# Mutating a minibinder against a predicted thioesterase

The target is a predicted thioesterase from Betaproteobacteria: MNSGTTAQRHGTAPMDTTDPVAFGRFLGRRAIHRHWLSERVRWSDTDHLGHVNNLSITNYCEIGRTAMLQPFLEPGAPLRALFLVARMATNFHGEVHWPATVDVGTSILEFGTSSCRIVHGVFVGERCVATADSVIVHIDEAARTPQPVPETVRARLSAYLLDR

The starting binder is: QTLDEALAPYTLESLEEDFPSALPHFGGLIAETRENGTPEQLAEALRSFARQARAFAKAFRKVYEREQQ

In silico complex, binder last:
């Protein structure tokens, strides 16, 4: 199709999401993320070794994603849109001990027709302790089948697109 | 992250809410380690709980003193 691949190789190239090391380093940069939530670590989030367990860290990512999508989920929301998680992957880069405050960065990597690829970085101060990559799918609420993301919803969510 | 930075969003109320949920959680973890782990793993789990309980007590006092000011 378009020969624009040369221009994309010169510093404007899309992030290579197939290289888990490079992708993890990119997602671990605090400055790239567009939506932020701070979460208090609960004492019961820790395991018997005193570390925040992996499920709790994944849950902080879900809380951040839900906060970003909240305007579409409220009863009576003018732009109601339902999303279900189709895939989720979390990479763990460091341990967290109680007490702690974690900052969850949430951003949109890309839109598909009916889907949205959402990424996270989880931070304690400047230290990235986890990164995540997920796909959510827009569905018809009654039929529970995939539907294209409405342009009005996509436009509002575009505020959270990663700066390319 | 300093302890003061970590505790910034904590209140006495949030710490009091954390405590009742934490005891069954750690009790379950200790029981599971006793049933399925080695004696060394159980000893470590008990020491870890003791360290965490001391950390909680320190956090509580620090937030309490902050709220008294």
């Amino acid at each position: 199709m378009n020969s624009g691949t040369t221009a994309q190789r010169h510093g404007t190239a899309p992030m290579d999401t197939t290289d888990p090391v490079a992708f993890g380093r990119f997602l671990g940069r605090r400055a790239i993320h567009r939506h932020w939530l701070s979460e208090r670590v609960r004492w019961s989030d820790t395991d018997h070794l005193g570390h925040v367990n992996n499920l709790s860290i994944t849950n902080y990512c879900e809380i951040g994603r839900t906060a970003m999508l909240q305007p579409f989920l409220e009863p009576g929301a003018p732009l109601r849109a339902l999303f279900l998680v189709a895939r989720m992957a979390t990479n763990f880069h460091g341990e967290v001990h109680w007490p702690a405050t974690v900052d969850v960065g949430t951003s949109i990597l890309e839109f598909g027709t009916s889907s949205c690829r959402i990424v996270h970085g989880v931070f304690v101060g400047e230290r990235c302790v986890a990164t995540a990559d997920s796909v959510i799918v827009h569905i018809d609420e009654a039929a529970r089948t995939p539907q294209p993301v409405p342009e009005t919803v996509r436009a509002r969510l575009s505020a959270y697109l990663l700066d390319r | 992250q300093t302890l003061d930075e970590a505790l910034a969003p904590y209140t006495l109320e949030s710490l009091e809410e954390d405590f009742p949920s934490a005891l069954p959680h750690f009790g379950g973890l200790i029981a599971e380690t006793r049933e399925n782990g080695t004696p060394e793993q159980l000893a470590e789990a008990l020491r870890s709980f003791a360290r965490q309980a001391r950390a909680f007590a320190k956090a509580f006092r620090k937030v309490y003193e902050r709220e008294q000011q």

All structures here are computed, and their implications for binding are predictions that no experiment has checked.

## Y10->V and A22->Y

Binder Y10 lies against target R40, W98 and P99 and hydrogen-bonds to the V41 and A100 backbones, while binder A22 touches target W43. What follows from Y10->V with A22->Y?

The pair is predicted to diminish binding, so the starting design remains the incumbent. No reliable pose emerges, plausibly because valine lacks tyrosine's reach and hydroxyl, though either mutation could be responsible.

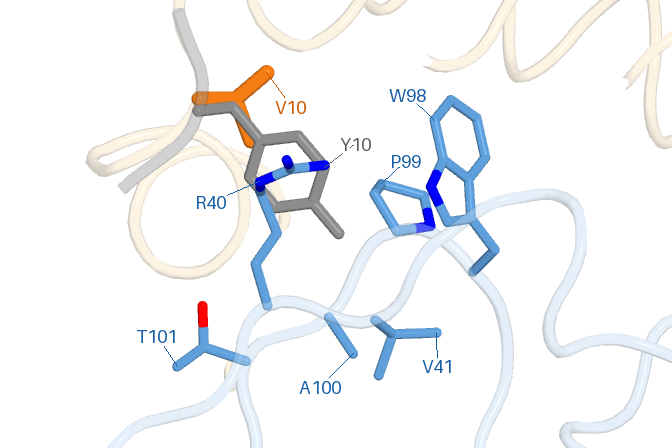
Y10->V, with the old side chain gray, the new one orange, and target residues including R40, W98 and P99 blue. Throughout, dashed lines are the polar contacts of just the one model drawn; the description keeps to bonds found in a majority of the models.

## A45->V and Q52->R

In the binder's third helix, A45 touches target H48, and Q52 hydrogen-bonds to target W43 and T46. How do A45->V and Q52->R fare?

Predicted binding is about unchanged, and the incumbent stays. Arginine keeps both hydrogen-bond partners and adds the target's D47 backbone, while valine makes no lasting contact. Gain and loss may cancel.

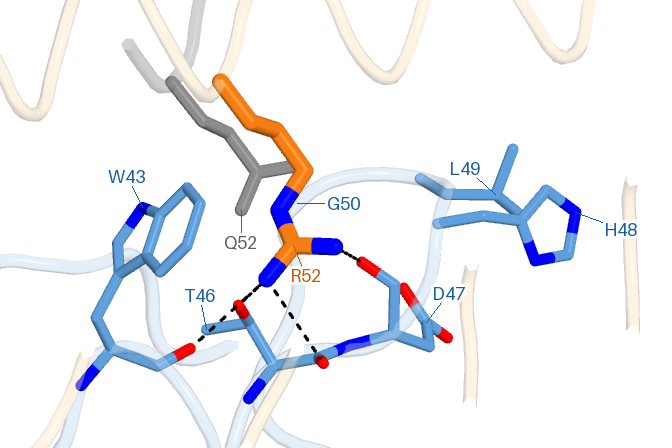
Q52->R beside target W43, T46, D47 and H48.

## L7->E and F19->T

Binder L7 rests on target P99, and binder F19 on target W43. What happens when L7->E and F19->T make both polar?

This is expected to diminish binding, and the variant, which cannot be placed reliably, is dropped. Both target rings probably prefer nonpolar neighbors.

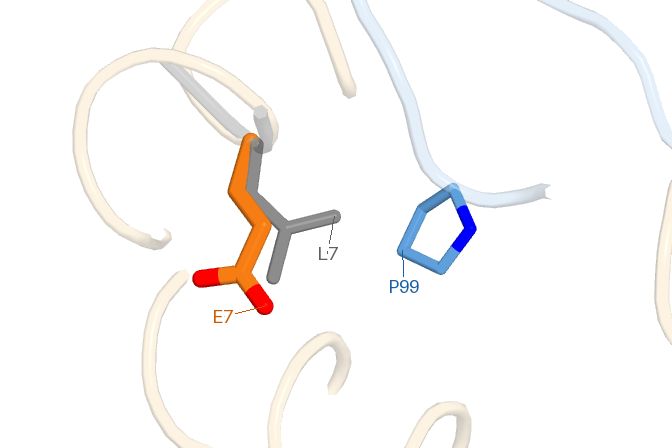
L7->E beside target P99.

## A22->M and L29->M

On the binder's second helix, A22 meets target W43, and L29 meets target D47 and H48. What do A22->M and L29->M change?

Modeled binding holds level, and neither is kept. The methionines touch target W43 and H48 respectively, but binder F19 leaves W43, suggesting that packing is merely redistributed.

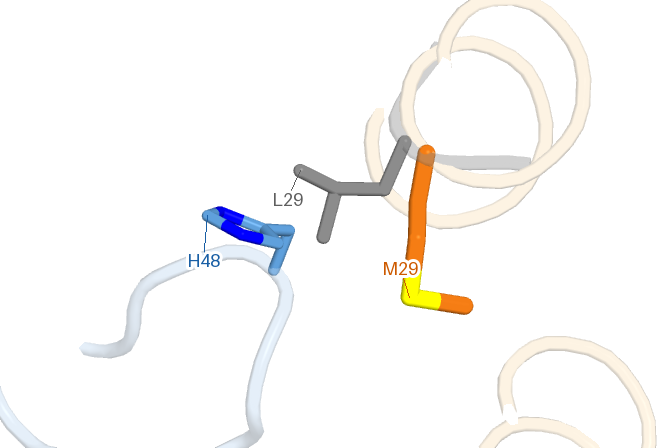
L29->M near target H48, with the old binder laid onto the new pose.

## A22->F and H25->Y

Binder A22 contacts target W43, and binder H25 hydrogen-bonds to the target backbone at S44 and T46. What comes of A22->F with H25->Y?

Together they are predicted to boost binding, making this the incumbent. Both rings meet target W43, and the tyrosine also touches target H48 and bonds to its backbone. Broader aromatic cover of the tryptophan probably outweighs its lost contact with binder F19.

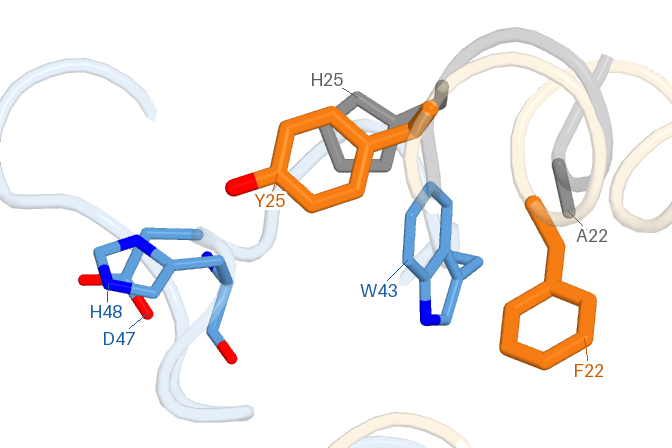
H25->Y and A22->F near target W43, D47 and H48, with the old binder laid onto the new pose.

## P9->G and R51->E

Binder loop residue P9 touches target R40 and T101, while binder R51 grazes target L49. Do P9->G and R51->E matter?

Computed binding hardly moves, so the incumbent stands. The glutamate finds no steady partner, while glycine's backbone hydrogen-bonds to target T101, perhaps offsetting the missing proline ring.

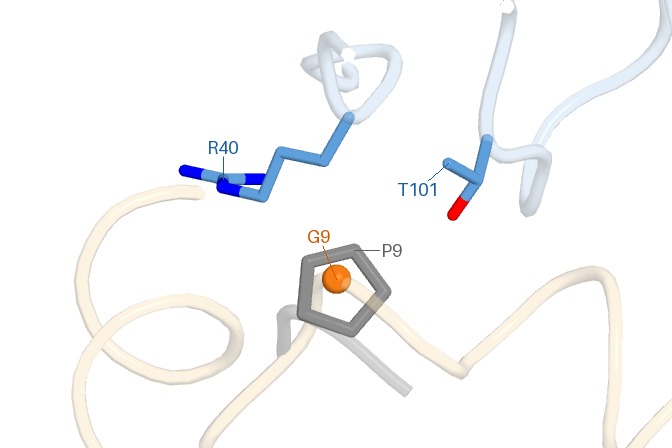
P9->G beside target R40 and T101.

## Q1->L and L29->H

Binder Q1 bonds to the target's T101 backbone and touches its V124, while binder L29 meets target H48. Where do Q1->L and L29->H lead?

They are predicted to diminish binding sharply and are discarded. Without a trustworthy pose, a lost hydrogen bond and poorer nonpolar packing are only candidate explanations.

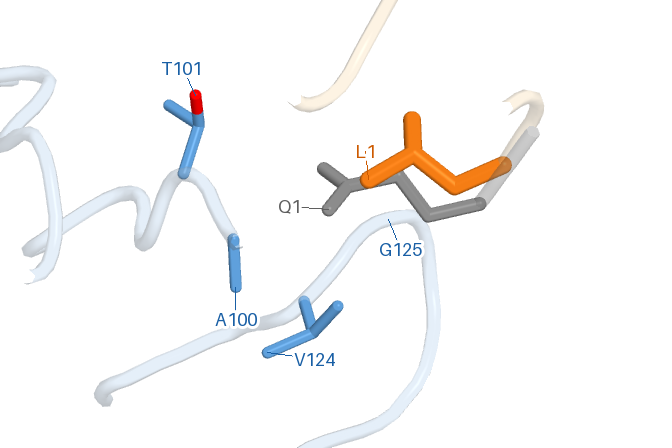
Q1->L near target T101 and V124.

## A6->R, Y10->S, D18->S and L29->R

Binder A6 and Y10 contact the target's W98 to T101 stretch, binder D18 forms a salt bridge with target R40, and binder L29 touches target H48. What about A6->R, Y10->S, D18->S and L29->R together?

The set is expected to diminish binding greatly and is rejected. No convincing complex forms, plausibly because the short serines replace neither the ring nor the charge.

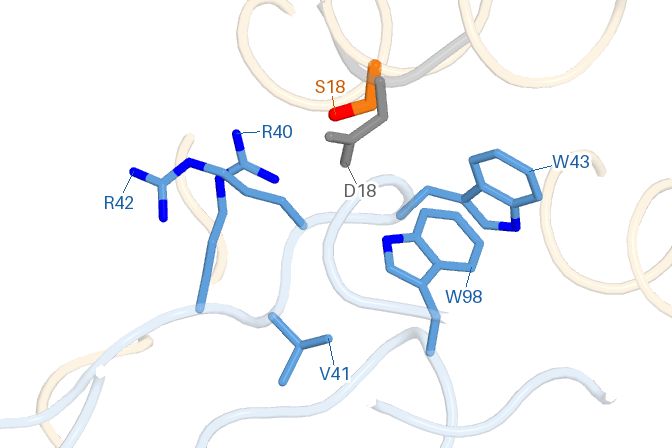
D18->S near target R40, W43 and W98, with the variant laid onto the earlier design's pose.

## S21->Q and F26->V

Binder S21 and F26 both lean on target W43. How does the interface respond to S21->Q and F26->V?

Predicted binding stays similar, and the incumbent remains. Glutamine only brushes target W43 and S44, and valine has no steady contact, suggesting that neither original contact is essential.

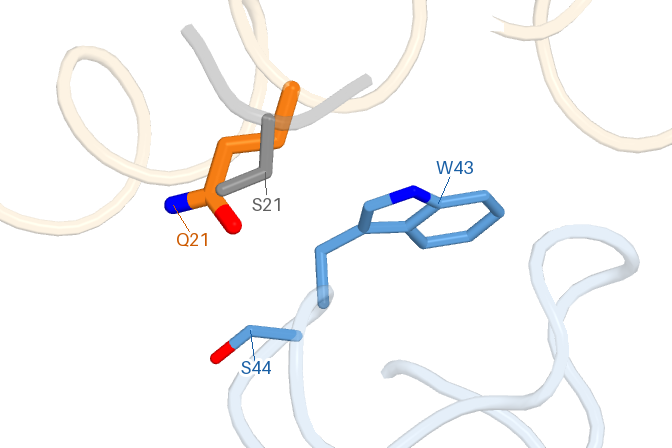
S21->Q beside target W43 and S44.

## Y25->H and A55->T

Binder Y25 contacts target W43 and H48, and binder A55 touches target W98. What do Y25->H and A55->T do?

They leave modeled binding much the same and are not adopted. Histidine hydrogen-bonds to target H48, and threonine still meets target W98. Tolerating this reversal hints that binder F22 matters more to the earlier gain, though the threonine clouds the comparison.

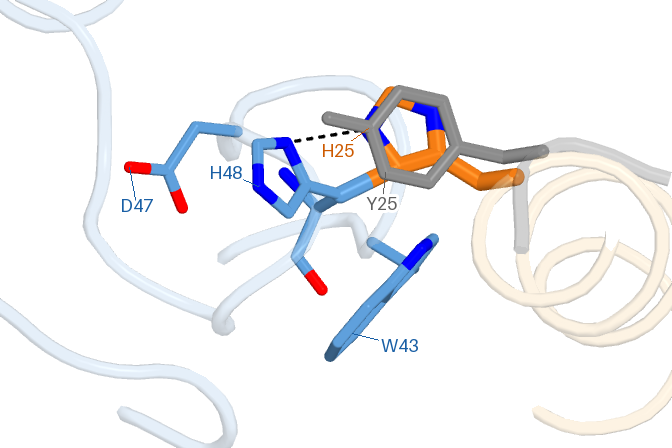
Y25->H near target W43, D47 and H48.

## S14->W, L15->K, E17->Q and Q52->W

Binder S14 touches target R40, with which binder E17 forms a salt bridge. Binder L15 and Q52 meet target W98 and W43 respectively. What results from S14->W, L15->K, E17->Q and Q52->W?

Computed binding is greatly diminished, and the incumbent stays. No dependable pose is found. Two tryptophans may crowd the interface, and both charge changes may disfavor approaching the target's arginine.

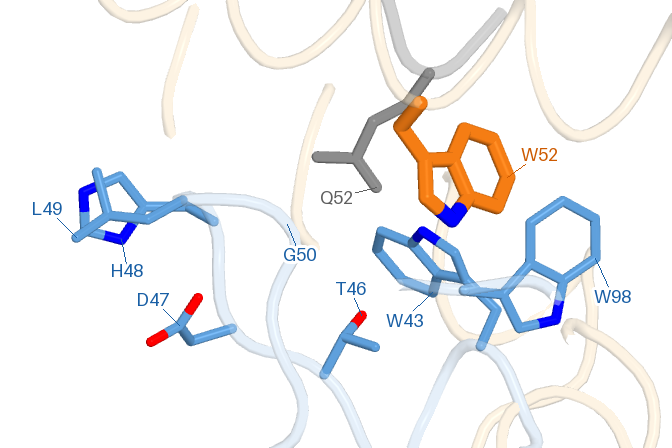
Q52->W near target W43, T46 and H48, with the variant laid onto the earlier design's pose.

## A6->E, S14->I, E17->Q and S21->N

Binder A6 sits against target A100 and T101, binder S14 and E17 against target R40, and binder S21 against target W43. How do A6->E, S14->I, E17->Q and S21->N play out?

They are predicted to diminish binding severely and are set aside. The binder's placement becomes uncertain. Crowding at binder position 6 or the lost salt bridge could contribute.

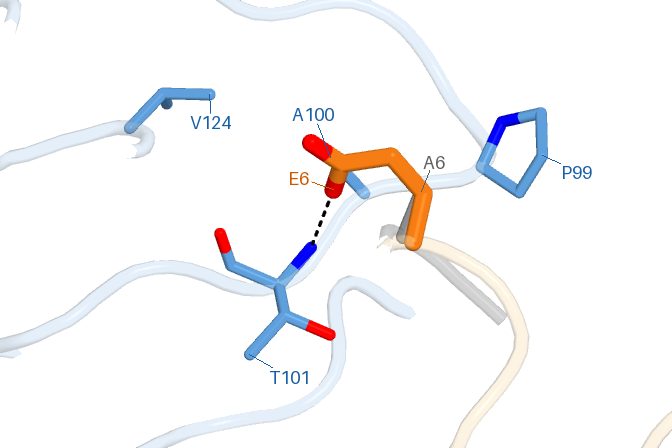
A6->E near target P99, A100, T101 and V124.

## L7->V and D18->E

Binder L7 touches target P99, while binder D18 pairs with target R40 and hydrogen-bonds to target W43 and W98. What is the effect of L7->V and D18->E?

Expected binding is essentially unaltered, and neither is retained. Valine still reaches the proline, and glutamate keeps the salt bridge and the bond to the target's W43 backbone. Chemical character apparently matters more here than exact length.

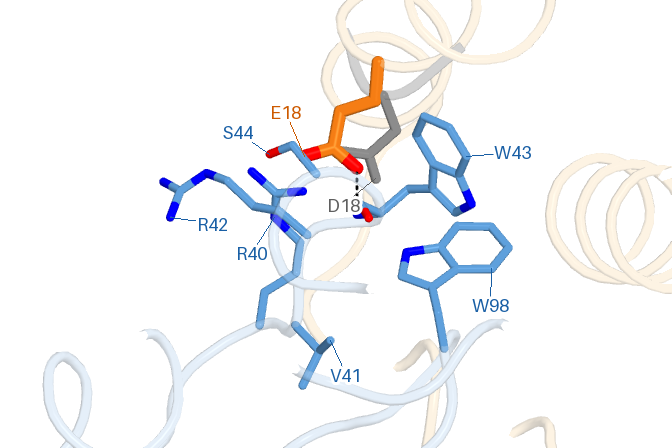
D18->E beside target R40, R42, W43 and W98.

## P9->L and P24->A

Binder P9 rests against target R40 and T101, whereas P24, in the binder's second helix, has no regular target partner. What happens with P9->L and P24->A?

The pair is predicted to boost binding greatly and joins the incumbent. Leucine lies across target strand residues S38, E39 and T101, and the backbones of binder E5 and A6 gain hydrogen bonds to T101. Leucine probably covers this surface better, although alanine may also help by steadying its helix.

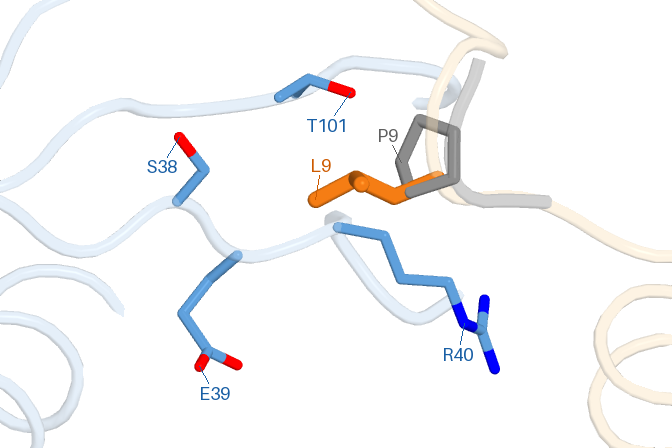
P9->L beside target S38, E39, R40 and T101.

## L9->G, S21->D, F22->L and Y25->F

Binder L9 covers those strands, binder F22 and, faintly, S21 touch target W43, and binder Y25 meets target H48. What do L9->G, S21->D, F22->L and Y25->F bring?

Modeled binding is strongly diminished, so the incumbent holds. The new leucine and phenylalanine both reach target W43, which aspartate only skims. Glycine bonds to target T101 but gives up the strand packing, a likely contributor to the decline.

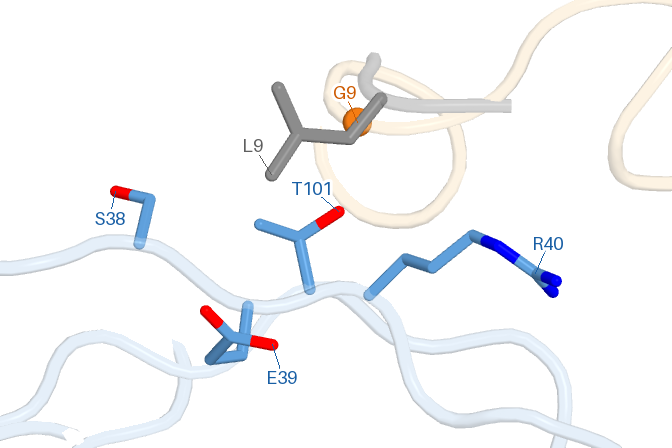
L9->G beside target S38, E39, R40 and T101.

## S14->T, F26->R, R54->A and A55->I

Binder S14 touches target R40, and binder F26 now touches target L49. Binder R54 lacks a steady partner, and binder A55 just grazes target W98. How do S14->T, F26->R, R54->A and A55->I turn out?

The combination is expected to boost binding and becomes the incumbent. Threonine and arginine keep the old contacts, arginine adds a hydrogen bond to the target's H48 backbone, and isoleucine settles against target W98, while alanine stays unengaged. Either added contact could explain the gain.

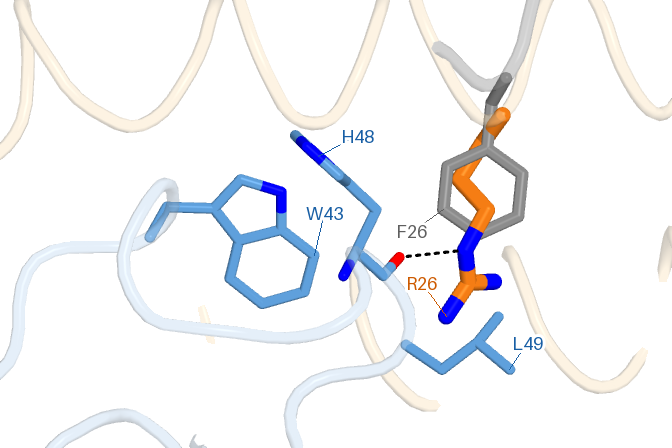
F26->R near target W43, H48 and L49.

## Q1->R, A6->G, L7->Y and R26->P

Binder Q1 and A6 bond to target T101, binder L7 meets target P99, and binder R26 engages target H48 and L49. What follows Q1->R, A6->G, L7->Y and R26->P?

These are predicted to diminish binding steeply, and none is kept. Glycine and tyrosine preserve their positions' contacts, but arginine and proline lose theirs. Proline and glycine may also destabilize their helices.

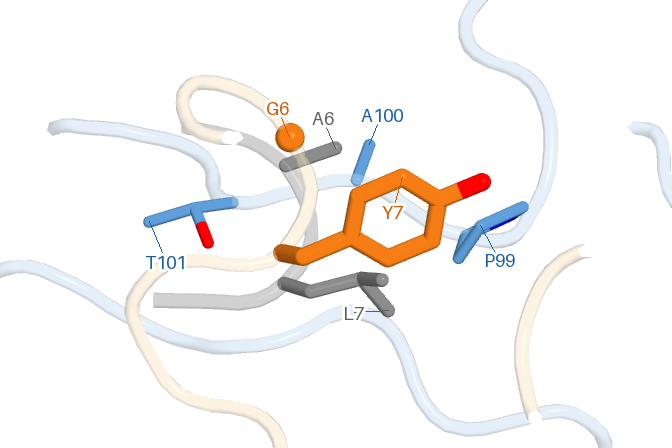
A6->G and L7->Y beside target P99, A100 and T101.

## S21->D and A59->S

Binder S21 lightly touches target W43 and H48, and binder A59 skims target W98. What difference do S21->D and A59->S make?

They diminish computed binding, leaving the incumbent in place. Both new residues remain peripheral, so their own contacts explain little. Binder R26 loses its hold on target H48 and L49, a possible indirect cost, although binder Y25 takes over the backbone bond.

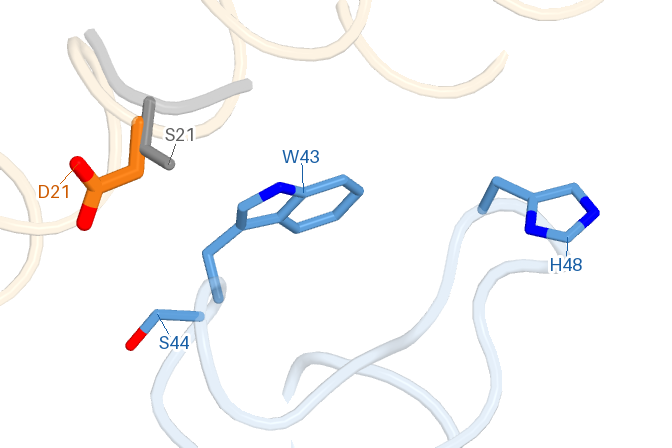
S21->D near target W43, S44 and H48.

## What the target wants from a binder

The best design carries P9->L, S14->T, A22->F, P24->A, H25->Y, F26->R, R54->A and A55->I, which together are predicted to boost binding greatly over the start.

Its sequence is: QTLDEALALYTLETLEEDFPSFLAYRGGLIAETRENGTPEQLAEALRSFARQAAIFAKAFRKVYEREQQ

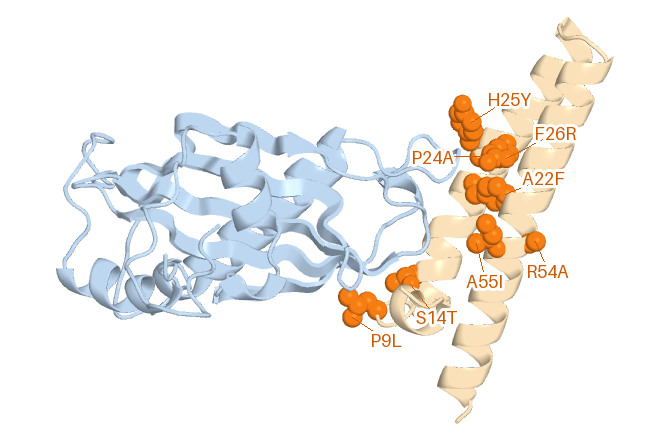
The final complex, with the target pale blue, the binder pale orange, and side chains that differ from the start as orange spheres.

The predictions favor covering the target's two interface tryptophans with mostly aromatic or aliphatic side chains: W43 with binder F22, Q52 and F56, and W98 with binder Y10, L15, I55 and F56. They also favor acids at binder positions 17 and 18 facing target R40, leucine at binder position 9 across the strands, and leucine or valine at binder position 7 against target P99. Hydrogen bonds from binder Q1, Y10 and R26 to the target backbone, and from the binder's first helix to target T101, complete the modeled interface.

They disfavor variants that shrink binder Y10, neutralize those acids, put charge at binder positions 6 or 7, place aspartate at 21, or put proline at 26. Because the mutations always come in groups, each preference for an individual position remains an inference.